The binder, an antibody Fv, covers an acid-rich surface of the bacterial ribonuclease VapC, where loops and helix ends meet the edge of a β-sheet.

Target sequence: MTLLDTSALYALASDRDPRHREAVRIAGALAAEEEPLLLHTYILCEAFSLVHRRRGMQAALAMDSGLALHEIVVVDLPLHGRAVARQRSGDSARVSLVDAVSFVVMEDWGIDVAFAFDPDFERAGFRLRGGR

Starting design: VH: QVQLVESGGGVVQPGRSLRLSCAASGFTDDDSSMHWVRQTPDRGLEWVAIIKEGGRRKFYADSVKGRFTISRDNYKNTLYLQMNSLRAEDTAVYFCARSDGSPGLRNIMVYWGQGTLVTVSS VL: DIQMTQSPSTLSASVGDRVTITCRASQSIFNLLAWYQQKPGKAPKLLIYKAKRLQTGVPSRFSGSGSGTEFTLTISGLQPDDFVTYYCLQYRGYWTFGQGTKVEIK

The two are predicted to dock like this:
């Protein structure tokens, strides 16, 4: 199972993004491998808002329509609290709350790979499909 | 040509400690995930612990959490299981196992040792 | 926690028979199921991963199917070496084995 990050979703949704071709190639490889993908509701919110702001509502709706095929974890208050606690102890201003939730989810589910263009996943000890 | 060889099994009293070793040889890299799996006639196969690539991330079955510690020495290509506060229910054959670097094989046990017997008995 | 229920516990068959072993997960594991074979006194051997993909060197008489919560291992044309024990493994989150199925000569 591979975590699907906002940076990968944005790169897929935007053909003007310099990482678009790489994102499409990786998504094709994951599909050919029949790799299950997982995301959480904070990624949904972040990715939708970003694509809406940068590419418009039609692009955001198109991206969103394809995500129901993946496993979606609902972020509840206990999960949110664990993510905030991780940021408090992690001493990194670079790690977003969305990434902190992703790390907690990845640990809970035993997921070690993220589809992302975010080096914070590697710094946290996870494998990265994608780049910097 | 690849081989995993467990050692360190034996008979030990409840509450005591034991350290298992697994020597790996013939692998082209030594960064794949490694596991401990145990087996009894009545409970079958039970996954015990994993150490992920890079050695930083470790996970344990609830039955052993806080008592067992998985570790590895990359220079010796050796996996360890430190078993503390042993209980009668820890009696089993302990297998060392390793994943493969190929897509789809990184999260499962592909290569196995022949096992080492641990008996926890008064 | 994900529980695995494997059935039957024991299966009697003859050389050349087609047999089916079933595993059920307590919740969806997608395609993250493996099948292992274990001969007496030996370590398990990987047969199938991602529910249906044959491991290198595994004969084509072994096949897997299923997704979500229900999975099957089929052995078409049983050979003498196939009368051993089989385990499923879920690996969606942590690792859980089924209790095993022993295939015996009728």

Residues are numbered sequentially along each chain, without an antibody numbering scheme. However plausible they look, all the structures and binding effects here are computed, not measured.

## Step 1: heavy-chain position 107

The first replacement is heavy-chain Asn107 to Tyr, in CDR-H3, where the asparagine only grazes target Asp112. Predicted affinity falls sharply relative to the starting design, which remains the current lead. The variant has no reliable modelled pose, so crowding by the larger ring is only a guess.

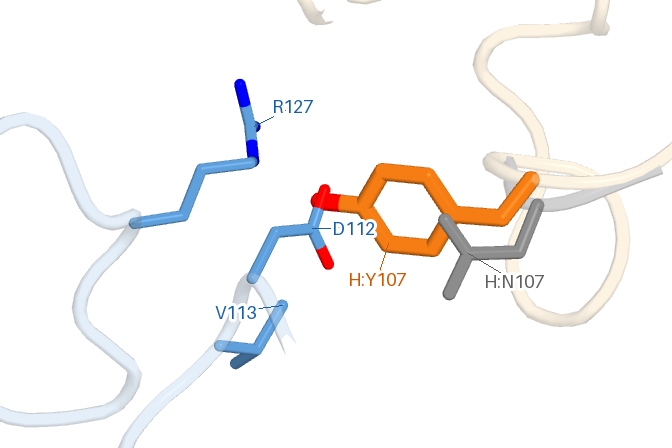
Heavy-chain Asn107 to Tyr, overlaid on the earlier pose near target Asp112, Val113 and Arg127, with the old side chain gray, the new one orange and target residues blue. These views use one predicted model apiece and draw its polar contacts as dashes; some don't hold up in repeat predictions, and the text doesn't count them.

## Step 2: heavy-chain position 52

Heavy-chain Lys52 to Arg changes a CDR-H2 residue that lies against target Asp112 and forms a salt bridge with it. Put simply, the binder is predicted to stick much more tightly, and this becomes the current lead.

Arginine keeps both interactions and adds a hydrogen bond to the target's Gly110 backbone, while light-chain Tyr94 gains one to the backbone of target Glu107. The broad guanidinium group probably helps by serving a carboxylate and a backbone carbonyl at once.

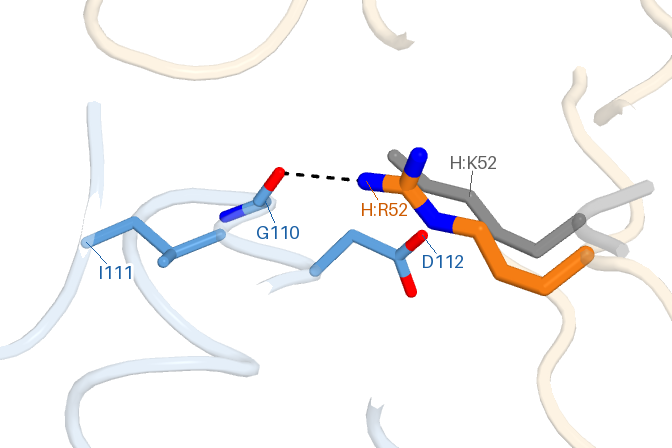
Heavy-chain Lys52 to Arg, with target Gly110, Ile111 and Asp112.

## Step 3: heavy-chain position 56

Heavy-chain Arg56 to Lys alters a CDR-H2 side chain that hydrogen-bonds to the backbone of target Arg123. The change seems to do little to predicted binding, so arginine stays. Lysine finds no lasting partner on the target, suggesting that this hydrogen bond contributes little.

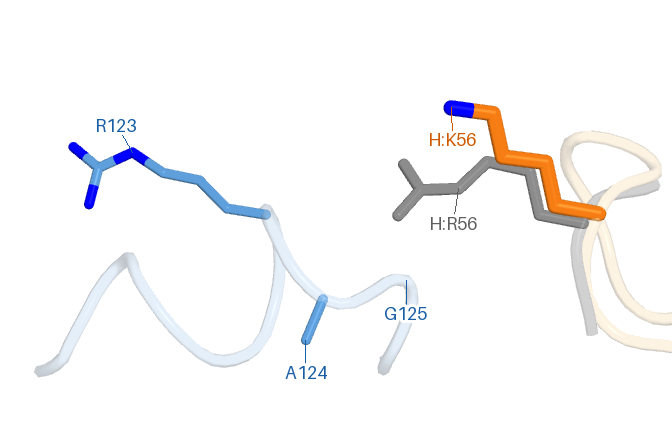
Heavy-chain Arg56 to Lys, with target Arg123, Ala124 and Gly125.

## Step 4: light-chain position 30

Next is light-chain Phe30 to Trp, in CDR-L1, where the phenyl ring rests against target Met1, Pro36 and Glu71. The variant is predicted to underperform the current lead by a wide margin and is dropped. No dependable pose emerges, but a site that fits one ring may lack room for two fused ones.

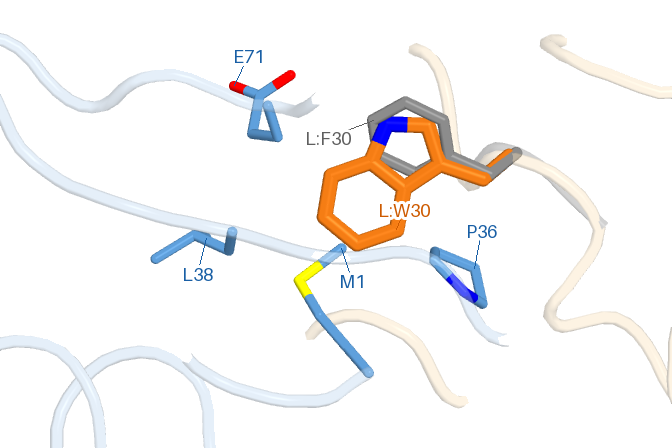
Light-chain Phe30 to Trp, overlaid on the earlier pose near target Met1, Pro36, Leu38 and Glu71.

## Step 5: heavy-chain position 104

Heavy-chain Gly104 to Ala adds a methyl group at a CDR-H3 position with no persistent target contact. Predicted affinity roughly matches the current lead, which keeps its glycine. Alanine makes no lasting contact either, so the methyl apparently neither fills a gap nor gets in the way.

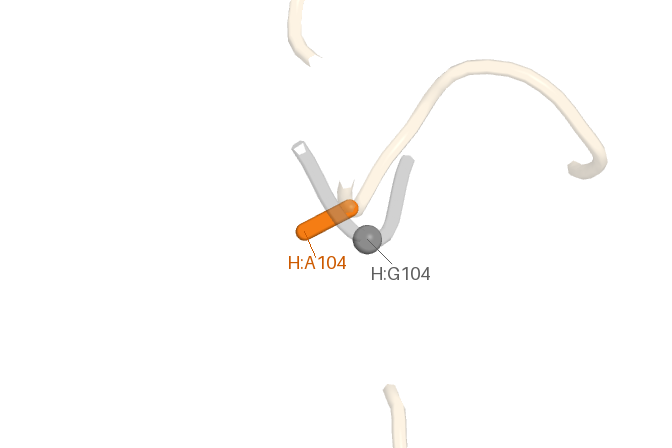
Heavy-chain Gly104 to Ala, with no target residue near enough to draw.

## Step 6: light-chain position 92

Light-chain Arg92 to Val shortens a CDR-L3 side chain that leans on target Trp109. The binder is expected to hold on far less tightly, so the replacement is discarded.

Valine still touches Trp109, so the contacts alone don't explain the drop. Arginine may offer a cation–π interaction with the indole, or a useful positive charge near an acidic surface.

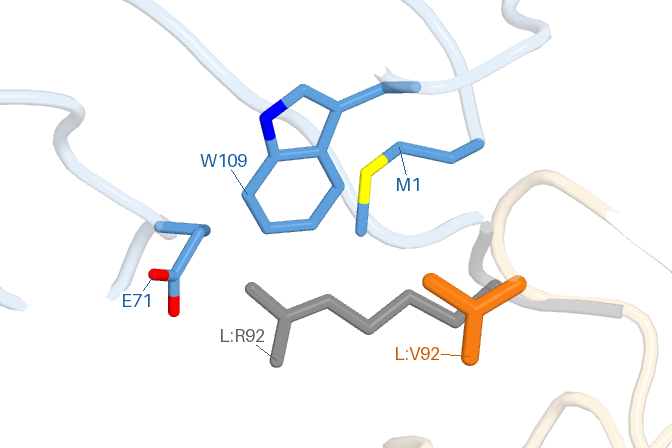
Light-chain Arg92 to Val, with target Met1, Glu71 and Trp109.

## Step 7: light-chain position 93

Next door, light-chain Gly93 to Leu replaces a residue that just brushes target Trp109. The change seems to hurt predicted binding badly, and glycine stays.

Leucine does settle against Trp109, but three hydrogen bonds disappear: from the heavy-chain Asp31 backbone to target Arg127, from heavy-chain Arg57 to the target's Gly125 backbone, and from light-chain Tyr94 to the target's Glu107 backbone. Losses across both chains suggest that the added bulk shifts the whole Fv.

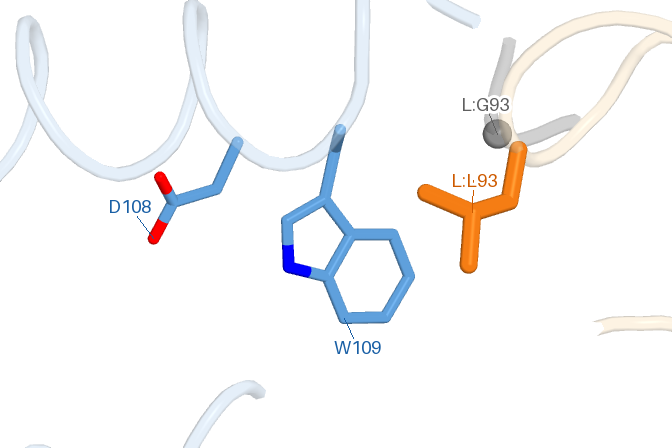
Light-chain Gly93 to Leu, with target Asp108 and Trp109.

## Step 8: heavy-chain position 57

Heavy-chain Arg57 to Asn changes a CDR-H2 residue that pairs with target Asp112, hydrogen-bonds to the Gly125 backbone and lies along Gly125 and Phe126. In the predictions it underperforms the current lead and is not kept.

Asparagine only skims target Ala124, Gly125 and Phe126. Heavy-chain Asn107 gains a hydrogen bond to the target's Gly110 backbone, while the heavy-chain Asp31 backbone loses its bond to target Arg127. Arginine's reach and charge are probably what is missed.

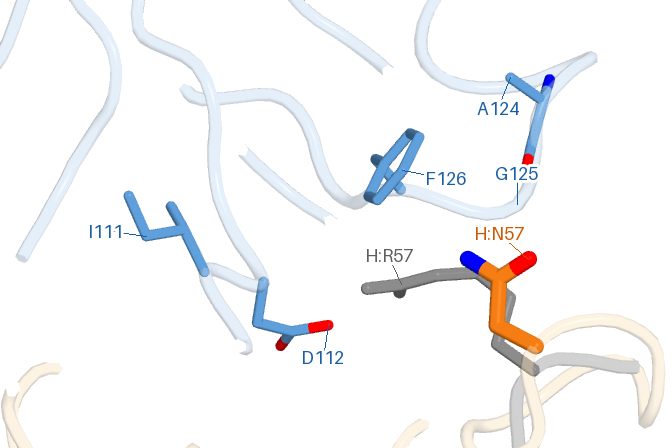
Heavy-chain Arg57 to Asn, with target Ile111, Asp112, Ala124, Gly125 and Phe126.

## Step 9: light-chain position 52

Light-chain Lys52 to Tyr replaces a CDR-L2 residue that forms a salt bridge with target Glu34. Predicted affinity decreases relative to the current lead, so lysine stays. Tyrosine touches Glu34 and hydrogen-bonds to it, but a neutral hydroxyl is likely a poorer partner than a positive charge for this run of glutamates.

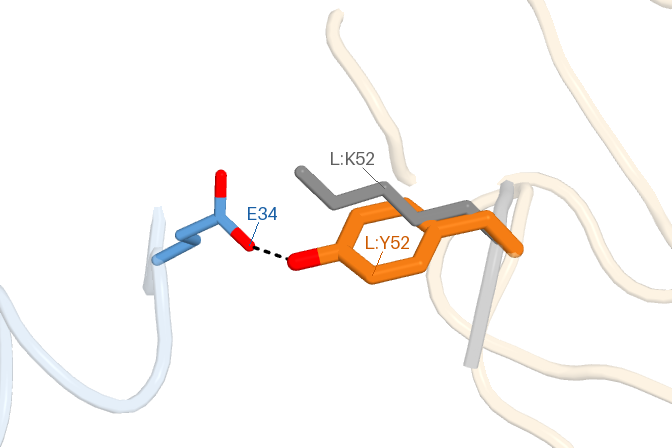
Light-chain Lys52 to Tyr, with target Glu34.

## Step 10: heavy-chain position 103

Heavy-chain Pro103 to Trp enlarges a CDR-H3 residue that sits against target Glu33. The binder is predicted to grip more tightly, making this the current lead.

Tryptophan lies across target Val113, Arg127 and Arg129 instead, and heavy-chain Glu53 loses its packing against Arg127. The indole plausibly suits these strand residues, covering the valine while presenting an aromatic face to the arginines.

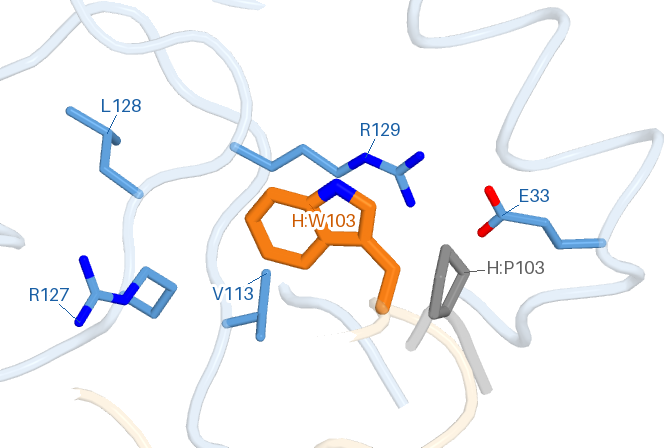
Heavy-chain Pro103 to Trp, with target Glu33, Val113, Arg127, Leu128 and Arg129.

## Step 11: light-chain position 31

Light-chain Asn31 to Tyr changes a CDR-L1 residue that hydrogen-bonds to the target's Glu34 backbone and touches Pro36. This seems to do serious harm to predicted binding, and asparagine is retained.

Tyrosine keeps both interactions and adds packing against Glu34, but light-chain Phe30 leaves target Pro36 and heavy-chain Arg106 leaves target Arg127. Heavy-chain Arg57 trades target Asp112 for Glu107 and the Ala124 backbone, ending up near the like-charged target Arg86. The ring probably nudges the binder out of register.

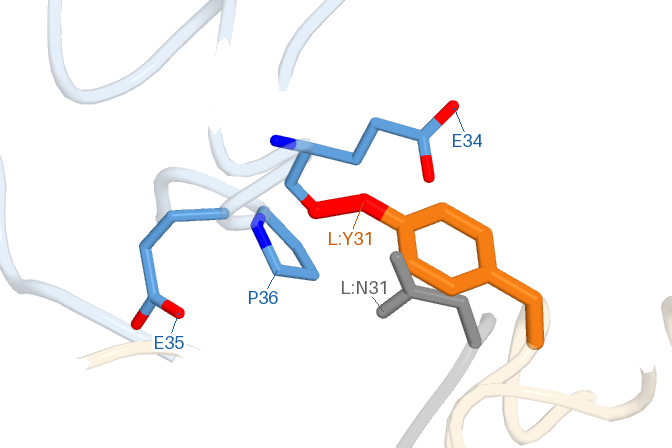
Light-chain Asn31 to Tyr, with target Glu34, Glu35 and Pro36.

## Step 12: heavy-chain position 57

Heavy-chain Arg57 to Ile replaces a side chain that now pairs with target Asp112, hydrogen-bonds to the Ile111 and Gly125 backbones, and rests on Gly125 and Phe126. It is predicted to fall short of the current lead, so arginine stays.

Isoleucine preserves only the packing. Heavy-chain Phe59, Arg106 and Asn107 gain contacts with target Gly110, Val113 and Asp112 respectively, apparently without compensating. As with asparagine, a shorter, neutral side chain seems unable to stand in for arginine.

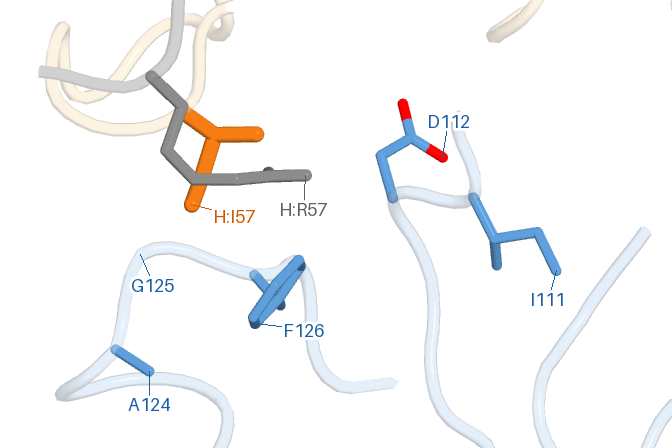
Heavy-chain Arg57 to Ile, with target Ile111, Asp112, Ala124, Gly125 and Phe126.

## Step 13: heavy-chain position 59

Heavy-chain Phe59 to Val trims a CDR-H2 residue whose ring lies against target Glu107. Predicted affinity increases, and the variant becomes the current lead.

Valine itself makes no lasting target contact. Heavy-chain Arg56, however, gains a salt bridge to target Asp112 and a hydrogen bond to the Gly125 backbone, while heavy-chain Arg52 loses its bond to target Gly110. Removing the ring may let the loop settle more favorably, so the benefit looks indirect.

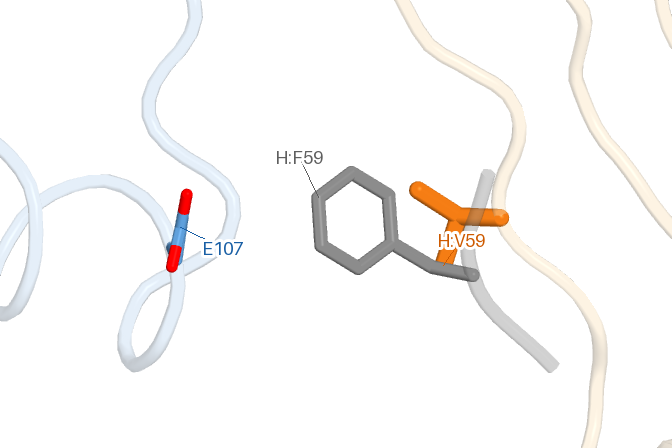
Heavy-chain Phe59 to Val, with target Glu107.

## Step 14: light-chain position 92

Light-chain Arg92 to Asn puts a small polar group where arginine still leans on target Trp109. The binder is expected to stick much less tightly, and the current lead stands. There is no trustworthy pose to inspect, though asparagine, like valine, lacks arginine's length and charge.

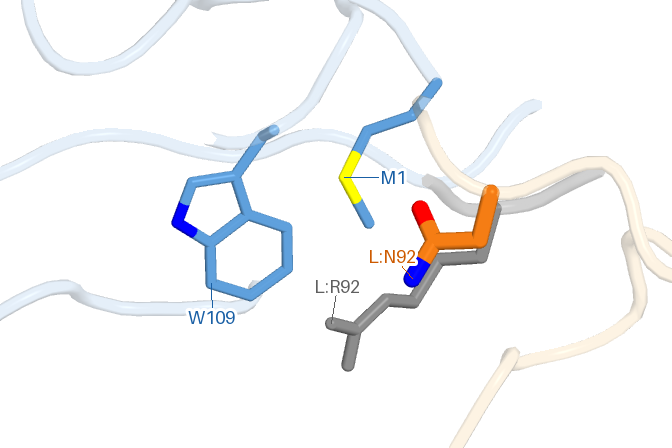
Light-chain Arg92 to Asn, overlaid on the earlier pose near target Met1 and Trp109.

## Step 15: light-chain position 92

Light-chain Arg92 to Phe exchanges that same partner of target Trp109 for an aromatic ring. The change seems to hurt predicted binding severely, so arginine remains. This pose is also too uncertain to interpret. With branched, polar and aromatic replacements all faring poorly, the likely requirement is a long, positively charged side chain.

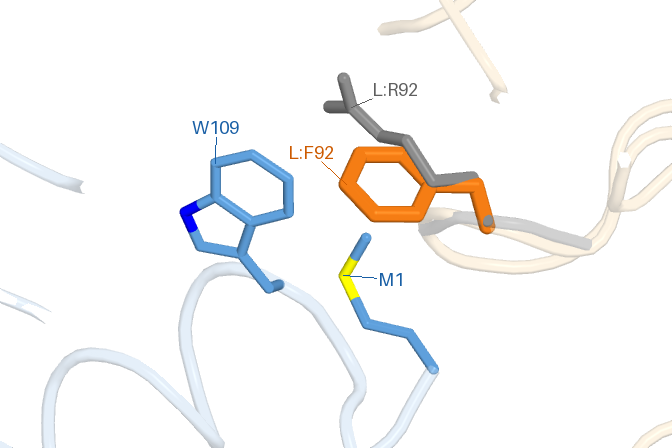
Light-chain Arg92 to Phe, overlaid on the earlier pose near target Met1 and Trp109.

## What the predictions favor

The best design overall carries three heavy-chain replacements: Lys52 to Arg, Pro103 to Trp and Phe59 to Val. Its interface is modelled with confidence, and it is predicted to bind far better than the starting design.

Final design: VH: QVQLVESGGGVVQPGRSLRLSCAASGFTDDDSSMHWVRQTPDRGLEWVAIIREGGRRKVYADSVKGRFTISRDNYKNTLYLQMNSLRAEDTAVYFCARSDGSWGLRNIMVYWGQGTLVTVSS VL: DIQMTQSPSTLSASVGDRVTITCRASQSIFNLLAWYQQKPGKAPKLLIYKAKRLQTGVPSRFSGSGSGTEFTLTISGLQPDDFVTYYCLQYRGYWTFGQGTKVEIK

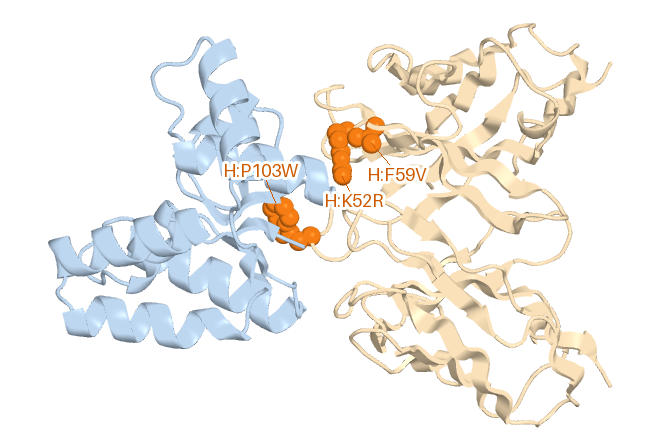
The final complex, with the target pale blue, the binder pale orange and side chains that differ from the start as orange spheres.

The predictions favor positive charge facing the target's acidic residues. Heavy-chain Arg52 and Arg56 pair with target Asp112, although lysine does about as well at position 56 before that pairing appears. Light-chain Lys50, Lys52 and Arg53 meet target Glu33, Glu34 and Glu35, though only Lys52 is tested. Arginine is also preferred at light-chain 92, against target Trp109, and at heavy-chain 57, along target Gly125 and Phe126.

A large aromatic is favored at heavy-chain 103, over target Val113, Arg127 and Arg129, while the smaller valine is preferred to phenylalanine at heavy-chain 59. Around target Met1 and Pro36, the existing light-chain Phe30 and Asn31 fare better than larger replacements.

The changes to avoid, by these predictions, are neutralizing heavy-chain Arg57 or light-chain Lys52 and Arg92, and adding bulk at heavy-chain 107 or light-chain 30, 31 and 93, where even a new local contact can cost interactions elsewhere.